The starting design is a nanobody that lays its CDR3 loop across a putative PIN-family toxin from an unclassified Verrucomicrobiota bacterium, while CDR1, CDR2 and the framework rest against a helix near the target's C-terminus.

Target: MKVVFDTNIVASACFWRGTPFDCLVAWAQGRCDAVVSPAILAEYHEILEELRLEYPNRKTVQWADALAGSALLVFPSERATGATTDFDDEMILECALAAEADYIITGDKKHLLPLIEYHGTRIITATVFLRLVAG

Starting binder: EVQLVESGGGLVQPGGSLRLSCTTSTSDIIFSAMGWYRQAPGKQRELVASITSAGITEYADSMKGRFTISRDNARNTVFLEMNNLTTEDTAVYYCNADDYESYESSETYWGQGTQVTVSS

Backbone model:
């Protein structure tokens, strides 16, 4: 199954143990195929730098570098303009569309999760994803 | 809004058993973790047990072997079975539930508590 990880999942997994971290572990164990685009990799980097400034003493895991090296890279050509009110969420939807992803994994309850799905890609939480791959 | 309601507390003799339950006001949220804490008079609130949505449990060392946590994901309900109770287990027991999906989406909800009193 192909999945797109929203930035809040990757950032959470880098800085804290918890449900988002366990999602990235599942990917590293080969339980899913992660998909990235140049735009979402750039956003991962930007948000991680902001969090490093806020939490300078936290030891982190470099999930974004792992994804850049090992995930499927796609180059979206179709815009998701108007699908949500947050332009950062548009790049997640565009990546999923280009890859024909099965899932988007997100903690965004305000903009992404209310969509339920986008062009055949289901939008789910980290908690739901872990239950799905566990059994 | 999410509300947690505990039940099953009460008065019991030493060596007795109680089963606490906690229901939530919503079926729309799958909580990443649910658990039980307790607070005795003059003491800090302490973890009793927790359970994740995947069924992974944690117990405080002092409750090991006497208490069992379980959860019914379909009903959004968590339970605590307490056995071999002693007067030191007398406390208000609080249910909690975590809706943690990212560093930006983290909510912890608490119940009002249920009194457990162990006395002869």

Numbering runs sequentially along each chain, without an antibody scheme. All structures and changes in binding here come from computation, not measurement. Each variant is made from the running best, initially the starting design, and compared with it.

The first variant is F31Y + D99R + E101D + S105L. Binder Phe31 grazes target Thr127, Asp99 forms a salt bridge with target Lys109, Glu101 hydrogen-bonds to target Ala126 and Thr127, and Ser105 bonds to the backbone of target Gly107. Predicted affinity is lower, and no reliable pose emerges. Shortening Glu101 may put its partners out of reach, although the other replacements could contribute.

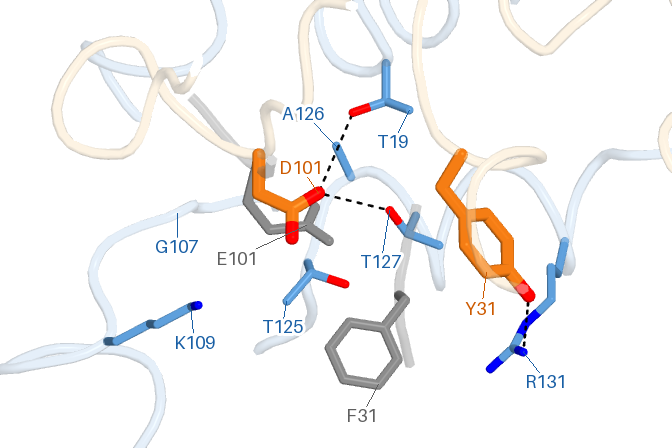
E101D and F31Y near target Thr125, Ala126 and Thr127, with old side chains gray, new ones orange and target residues blue. Throughout, dashed lines are the polar contacts of just the one model drawn; a bond that most other predictions lack is treated as absent in the text.

In S32G + Y100S + S102D + S105R, binder Ser32 starts out brushing target Thr19 and Thr127, while Tyr100, Ser102 and Ser105 meet target Pro20, Asn8 and Gly107, respectively. This variant scores below the running best. Its placement is uncertain, so contacts cannot explain why.

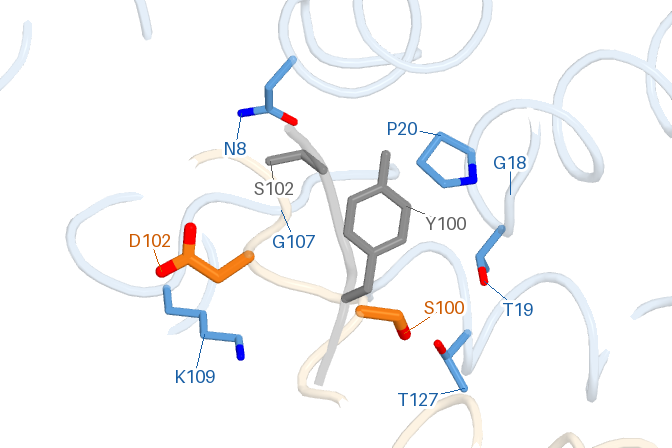
Y100S and S102D, overlaid on the earlier pose near target Asn8 and Pro20.

S53N + E101A + S102I + Y103L alters binder Ser53, which rests on target Arg131, along with Glu101, Ser102 and Tyr103, whose ring nestles among target Asn8, Ala11, Ser12, Trp16 and Leu51. The modelled interaction gets weaker, with no dependable pose. Losing the carboxylate at 101 or the broad ring at 103 is a plausible cause.

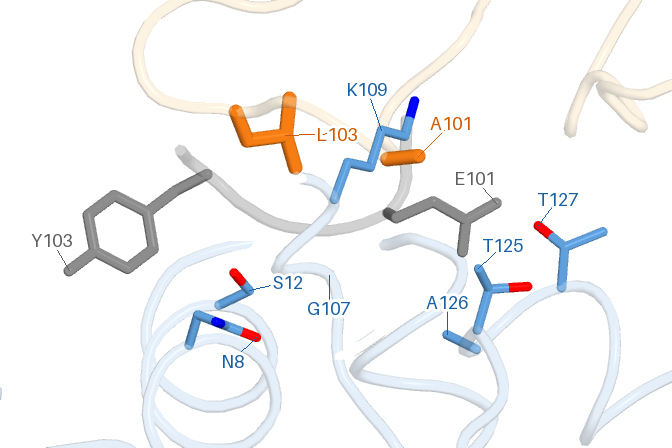
Y103L and E101A, overlaid on the earlier pose near target Asn8, Ser12 and Thr127.

S32I + D99E + Y100K + Y103H changes the binder's lightly engaged Ser32, its salt-bridging Asp99, and the tyrosines against target Pro20 and Trp16. The combination is predicted to be deleterious. Its geometry is unresolved, but lysine and histidine may suit those nonpolar surfaces poorly.

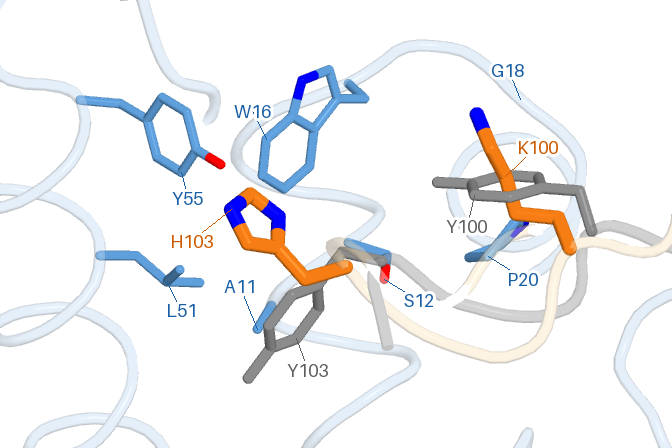
Y103H and Y100K, overlaid on the earlier pose near target Trp16, Pro20 and Leu51.

I30S + S32T + S53T + D99W replaces binder Ile30, which leans on target Thr127 and Arg131, together with Ser32, Ser53 and Asp99, which touch target Thr19, Arg131 and Lys109, respectively. Predicted affinity is lower. Without a trustworthy pose, no single replacement can be blamed.

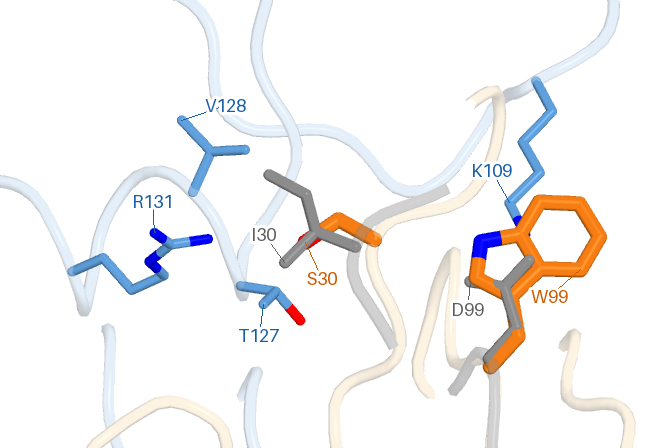
I30S and D99W, overlaid on the earlier pose near target Lys109, Thr127 and Arg131.

I30V + E101D + S102T + S105N shortens two binder residues that meet target Thr127 and enlarges the serines beside target Asn8 and Gly107. The variant scores below the running best and cannot be placed reliably. The chemistry changes little, which suggests that exact reach matters, perhaps at binder Glu101.

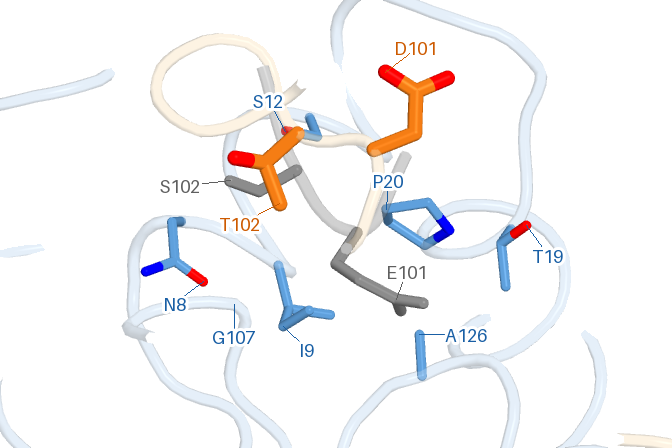
E101D and S102T near target Asn8, Ser12 and Ala126.

I30Y alone puts an aromatic ring where the binder's isoleucine meets target Thr127 and Arg131. The modelled interaction gets weaker. No clear pose results, though tyrosine may be too bulky against this helix.

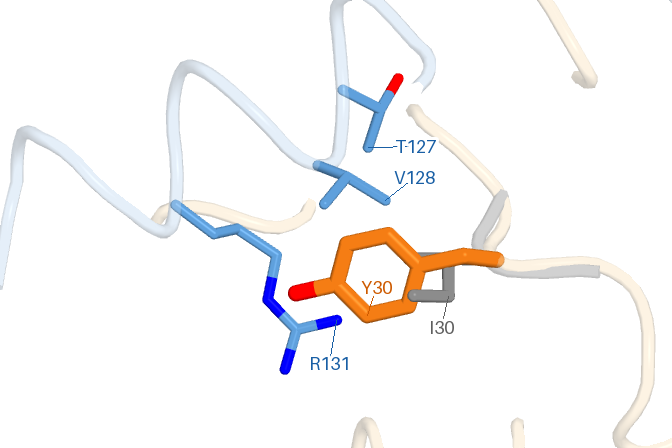
I30Y, overlaid on the earlier pose near target Thr127, Val128 and Arg131.

Y100I + S102D + E104R + S106R stays within CDR3. Binder Tyr100 lies on target Pro20, Ser102 and more faintly Glu104 touch target Asn8, and Ser106 has no steady partner. Predicted affinity is much higher, and this becomes the running best.

The pose shifts. Binder Ile100 packs against target Trp16 and forms a backbone-to-backbone hydrogen bond with target Thr19. Binder Arg104 lies along target Asn8, Arg106 rests on target Trp16 and hydrogen-bonds to target Tyr55, and Asp102 makes only glancing contacts. Elsewhere, binder Ser32 settles onto target Gly18 and Thr19, and binder Thr52 bonds to target Asp22. The binder gives up the Asp99 salt bridge, Asn73's contact with target Arg131, and Glu101's packing against target Thr125.

Covering target Trp16 may drive the gain, since an indole ring suits both aliphatic side chains and arginine's flat, charged tip, but no replacement is tested alone.

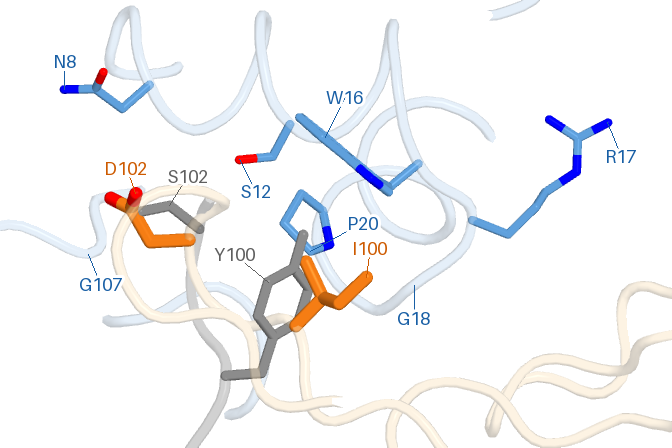
Y100I and S102D near target Asn8, Trp16 and Pro20.

I100A + D102S + Y103R + R106M changes binder Ile100, Tyr103 and Arg106, all against target Trp16, and restores serine beside target Asn8. It is predicted to be strongly deleterious, with no convincing pose. Disrupted packing around the tryptophan is a likely cause, especially with a charge entering the largely nonpolar site of binder Tyr103.

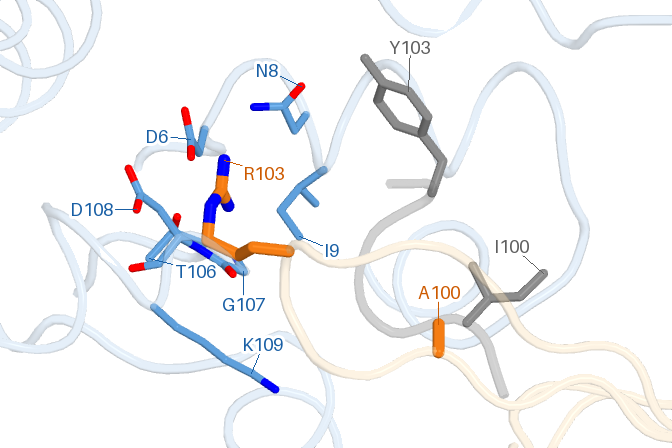
Y103R and I100A, overlaid on the earlier pose near target Asp6, Asn8 and Gly107.

S105N replaces a binder serine that now lacks a steady partner. The replacement is predicted to be neutral and is not kept. Binder Asn105 skims target Gly107, and Asp102 packs against target Asn8 and Gly107, while hydrogen bonds from binder Ala54 to target Asp22 and binder Tyr103 to target Asn8 disappear. These changes may cancel out.

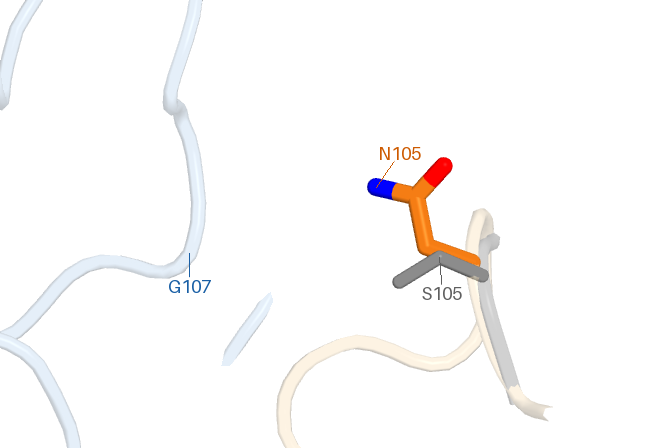
S105N beside target Gly107.

S53E adds a charge in CDR2, where binder Ser53 only grazes target Asp22. The modelled interaction gets stronger, making this the running best. Binder Glu53 forms a salt bridge with target Arg131, and the likely advantage is that glutamate has the length and charge that serine lacks.

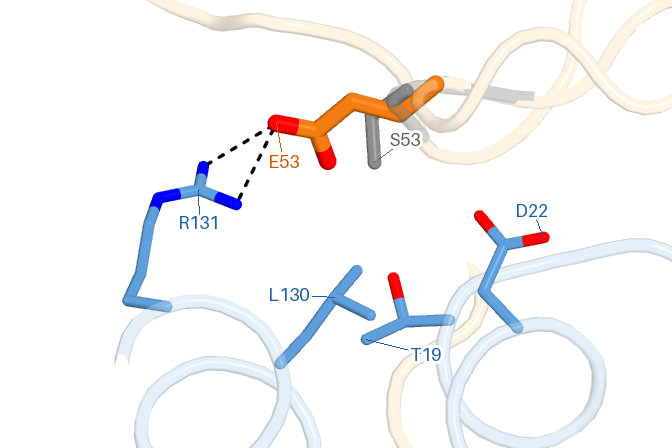
S53E near target Asp22, Leu130 and Arg131.

A54G removes the methyl group of binder Ala54, a residue that both packs against target Asp22 and bonds to it through the backbone. Predicted affinity is lower, so alanine stays. Glycine keeps the hydrogen bond but loses the packing, and its flexibility may also loosen the loop.

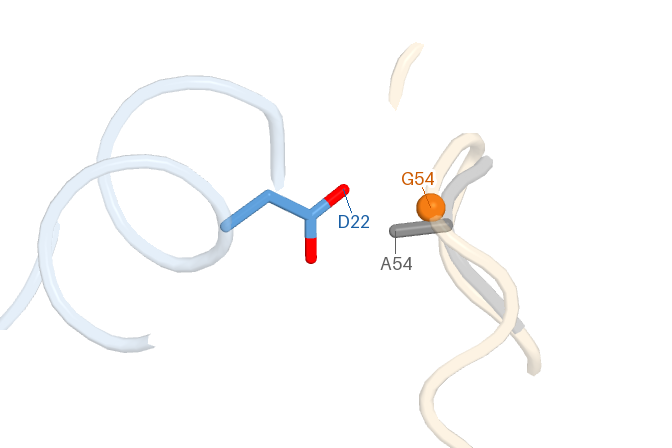
A54G beside target Asp22.

In F31L + T57P + E58D + D99L, only binder Glu58 has a steady contact beforehand, a salt bridge to target Arg17. The variant scores above the running best and takes its place. Binder Asp58 packs against target Arg17 and bridges to both it and target Lys59. Binder Pro57 brushes that arginine, and neither leucine finds a steady partner.

Binder Thr52, Ile100 and Asp102 also gain packing against target Phe21, Gly18 and Asn8, respectively, while binder Tyr103 loses its hydrogen bond to target Asn8. The extra charge pairing may explain the gain, though proline could also help by stiffening the loop.

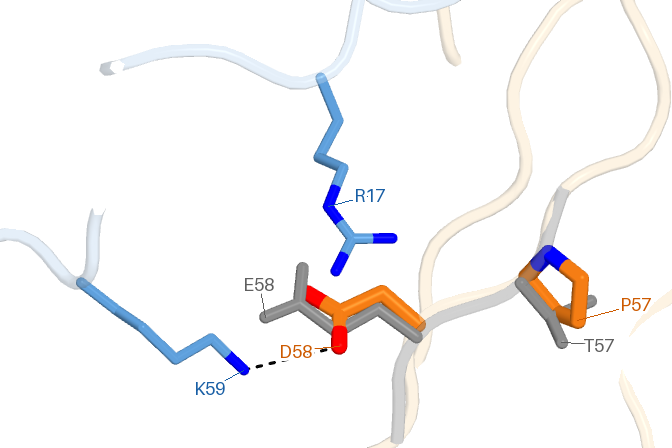
E58D and T57P near target Arg17 and Lys59.

I30T + I56V + E101R + D102S spans all three loops. Binder Ile30 grazes target Arg131, Ile56 covers target Phe21 and Val25, Glu101 bonds to target Thr125, Ala126 and Thr127, and Asp102 meets target Asn8 and Gly107. Predicted affinity is much lower, and the pose is uncertain. Charge reversal at 101 is a reasonable suspect, because exposed backbone amides at the start of a helix favor a carboxylate.

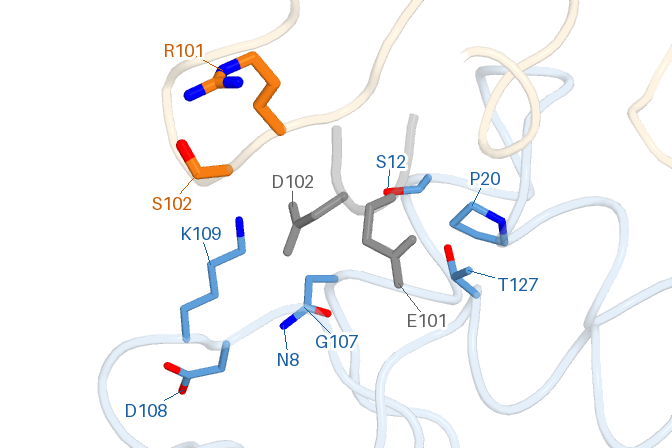
E101R and D102S, overlaid on the earlier pose near target Asn8, Gly107 and Thr127.

T52N replaces binder Thr52, which sits among target Arg17, Phe21 and Asp22 and hydrogen-bonds to the aspartate. The modelled interaction gets far weaker, leaving no reliable pose. Asparagine can also form hydrogen bonds, so threonine's compact, branched shape probably matters here.

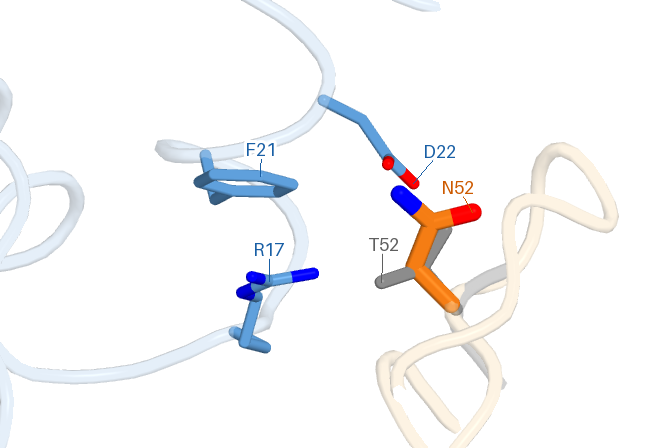
T52N, overlaid on the earlier pose near target Arg17, Phe21 and Asp22.

S32I + A54R + I100T + R104Y changes binder Ser32, bonded to target Thr19, and Ala54, Ile100 and Arg104, which lie against target Asp22, Trp16 and Asn8, respectively. It scores far below the running best and has no settled placement. Crowding at 32 and 54, or poorer nonpolar packing at 100, could be responsible.

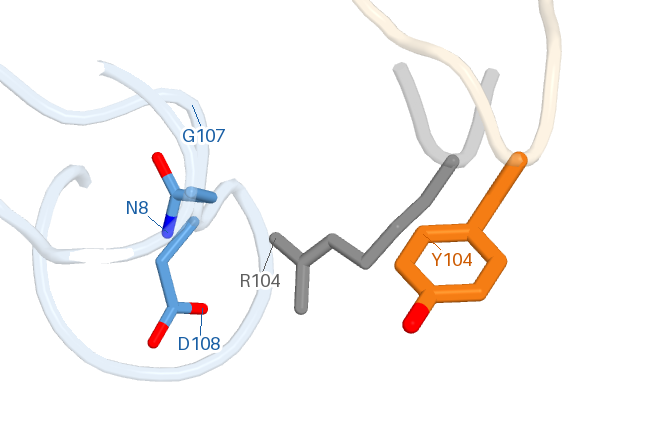
R104Y, overlaid on the earlier pose near target Asn8, Gly107 and Asp108.

The overall best design carries F31L + S53E + T57P + E58D + D99L + Y100I + S102D + E104R + S106R. Its interface is confidently modelled, and its predicted affinity is much higher than the starting design's.

Final binder: EVQLVESGGGLVQPGGSLRLSCTTSTSDIILSAMGWYRQAPGKQRELVASITEAGIPDYADSMKGRFTISRDNARNTVFLEMNNLTTEDTAVYYCNADLIEDYRSRETYWGQGTQVTVSS

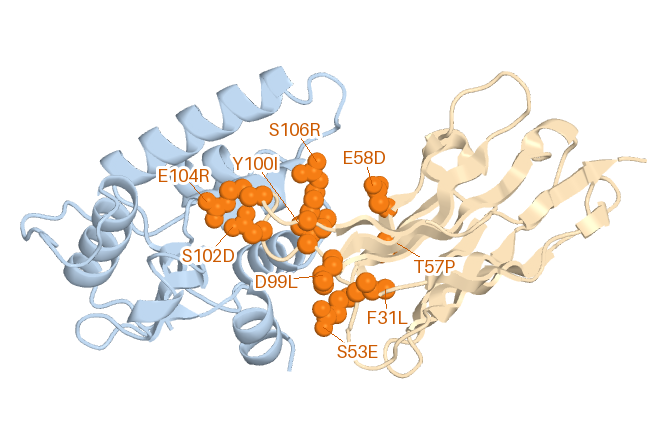
The final complex, with the target pale blue, the binder pale orange and side chains that differ from the start as orange spheres.

The predictions favor a CDR3 that surrounds target Trp16 with an aliphatic residue at 100, tyrosine at 103 and arginine at 106. They also favor binder Glu101 at the start of the target's C-terminal helix, with binder Asp102 and Arg104 against target Asn8. These preferences are inferred from grouped replacements, as are those for a small polar binder residue at 32, a hydrophobic one at 56, and aspartate at 58 facing target Arg17 and Lys59.

Single replacements give firmer support for threonine at binder position 52, alanine at 54 and glutamate at 53, although that glutamate's salt bridge is not among the final model's main contacts. The predictions argue against asparagine at 52, glycine at 54 and, in the starting pose, tyrosine at 30. More tentatively, they discourage shortening binder Glu101 or reversing its charge, removing the ring of binder Tyr103, and uncovering target Trp16.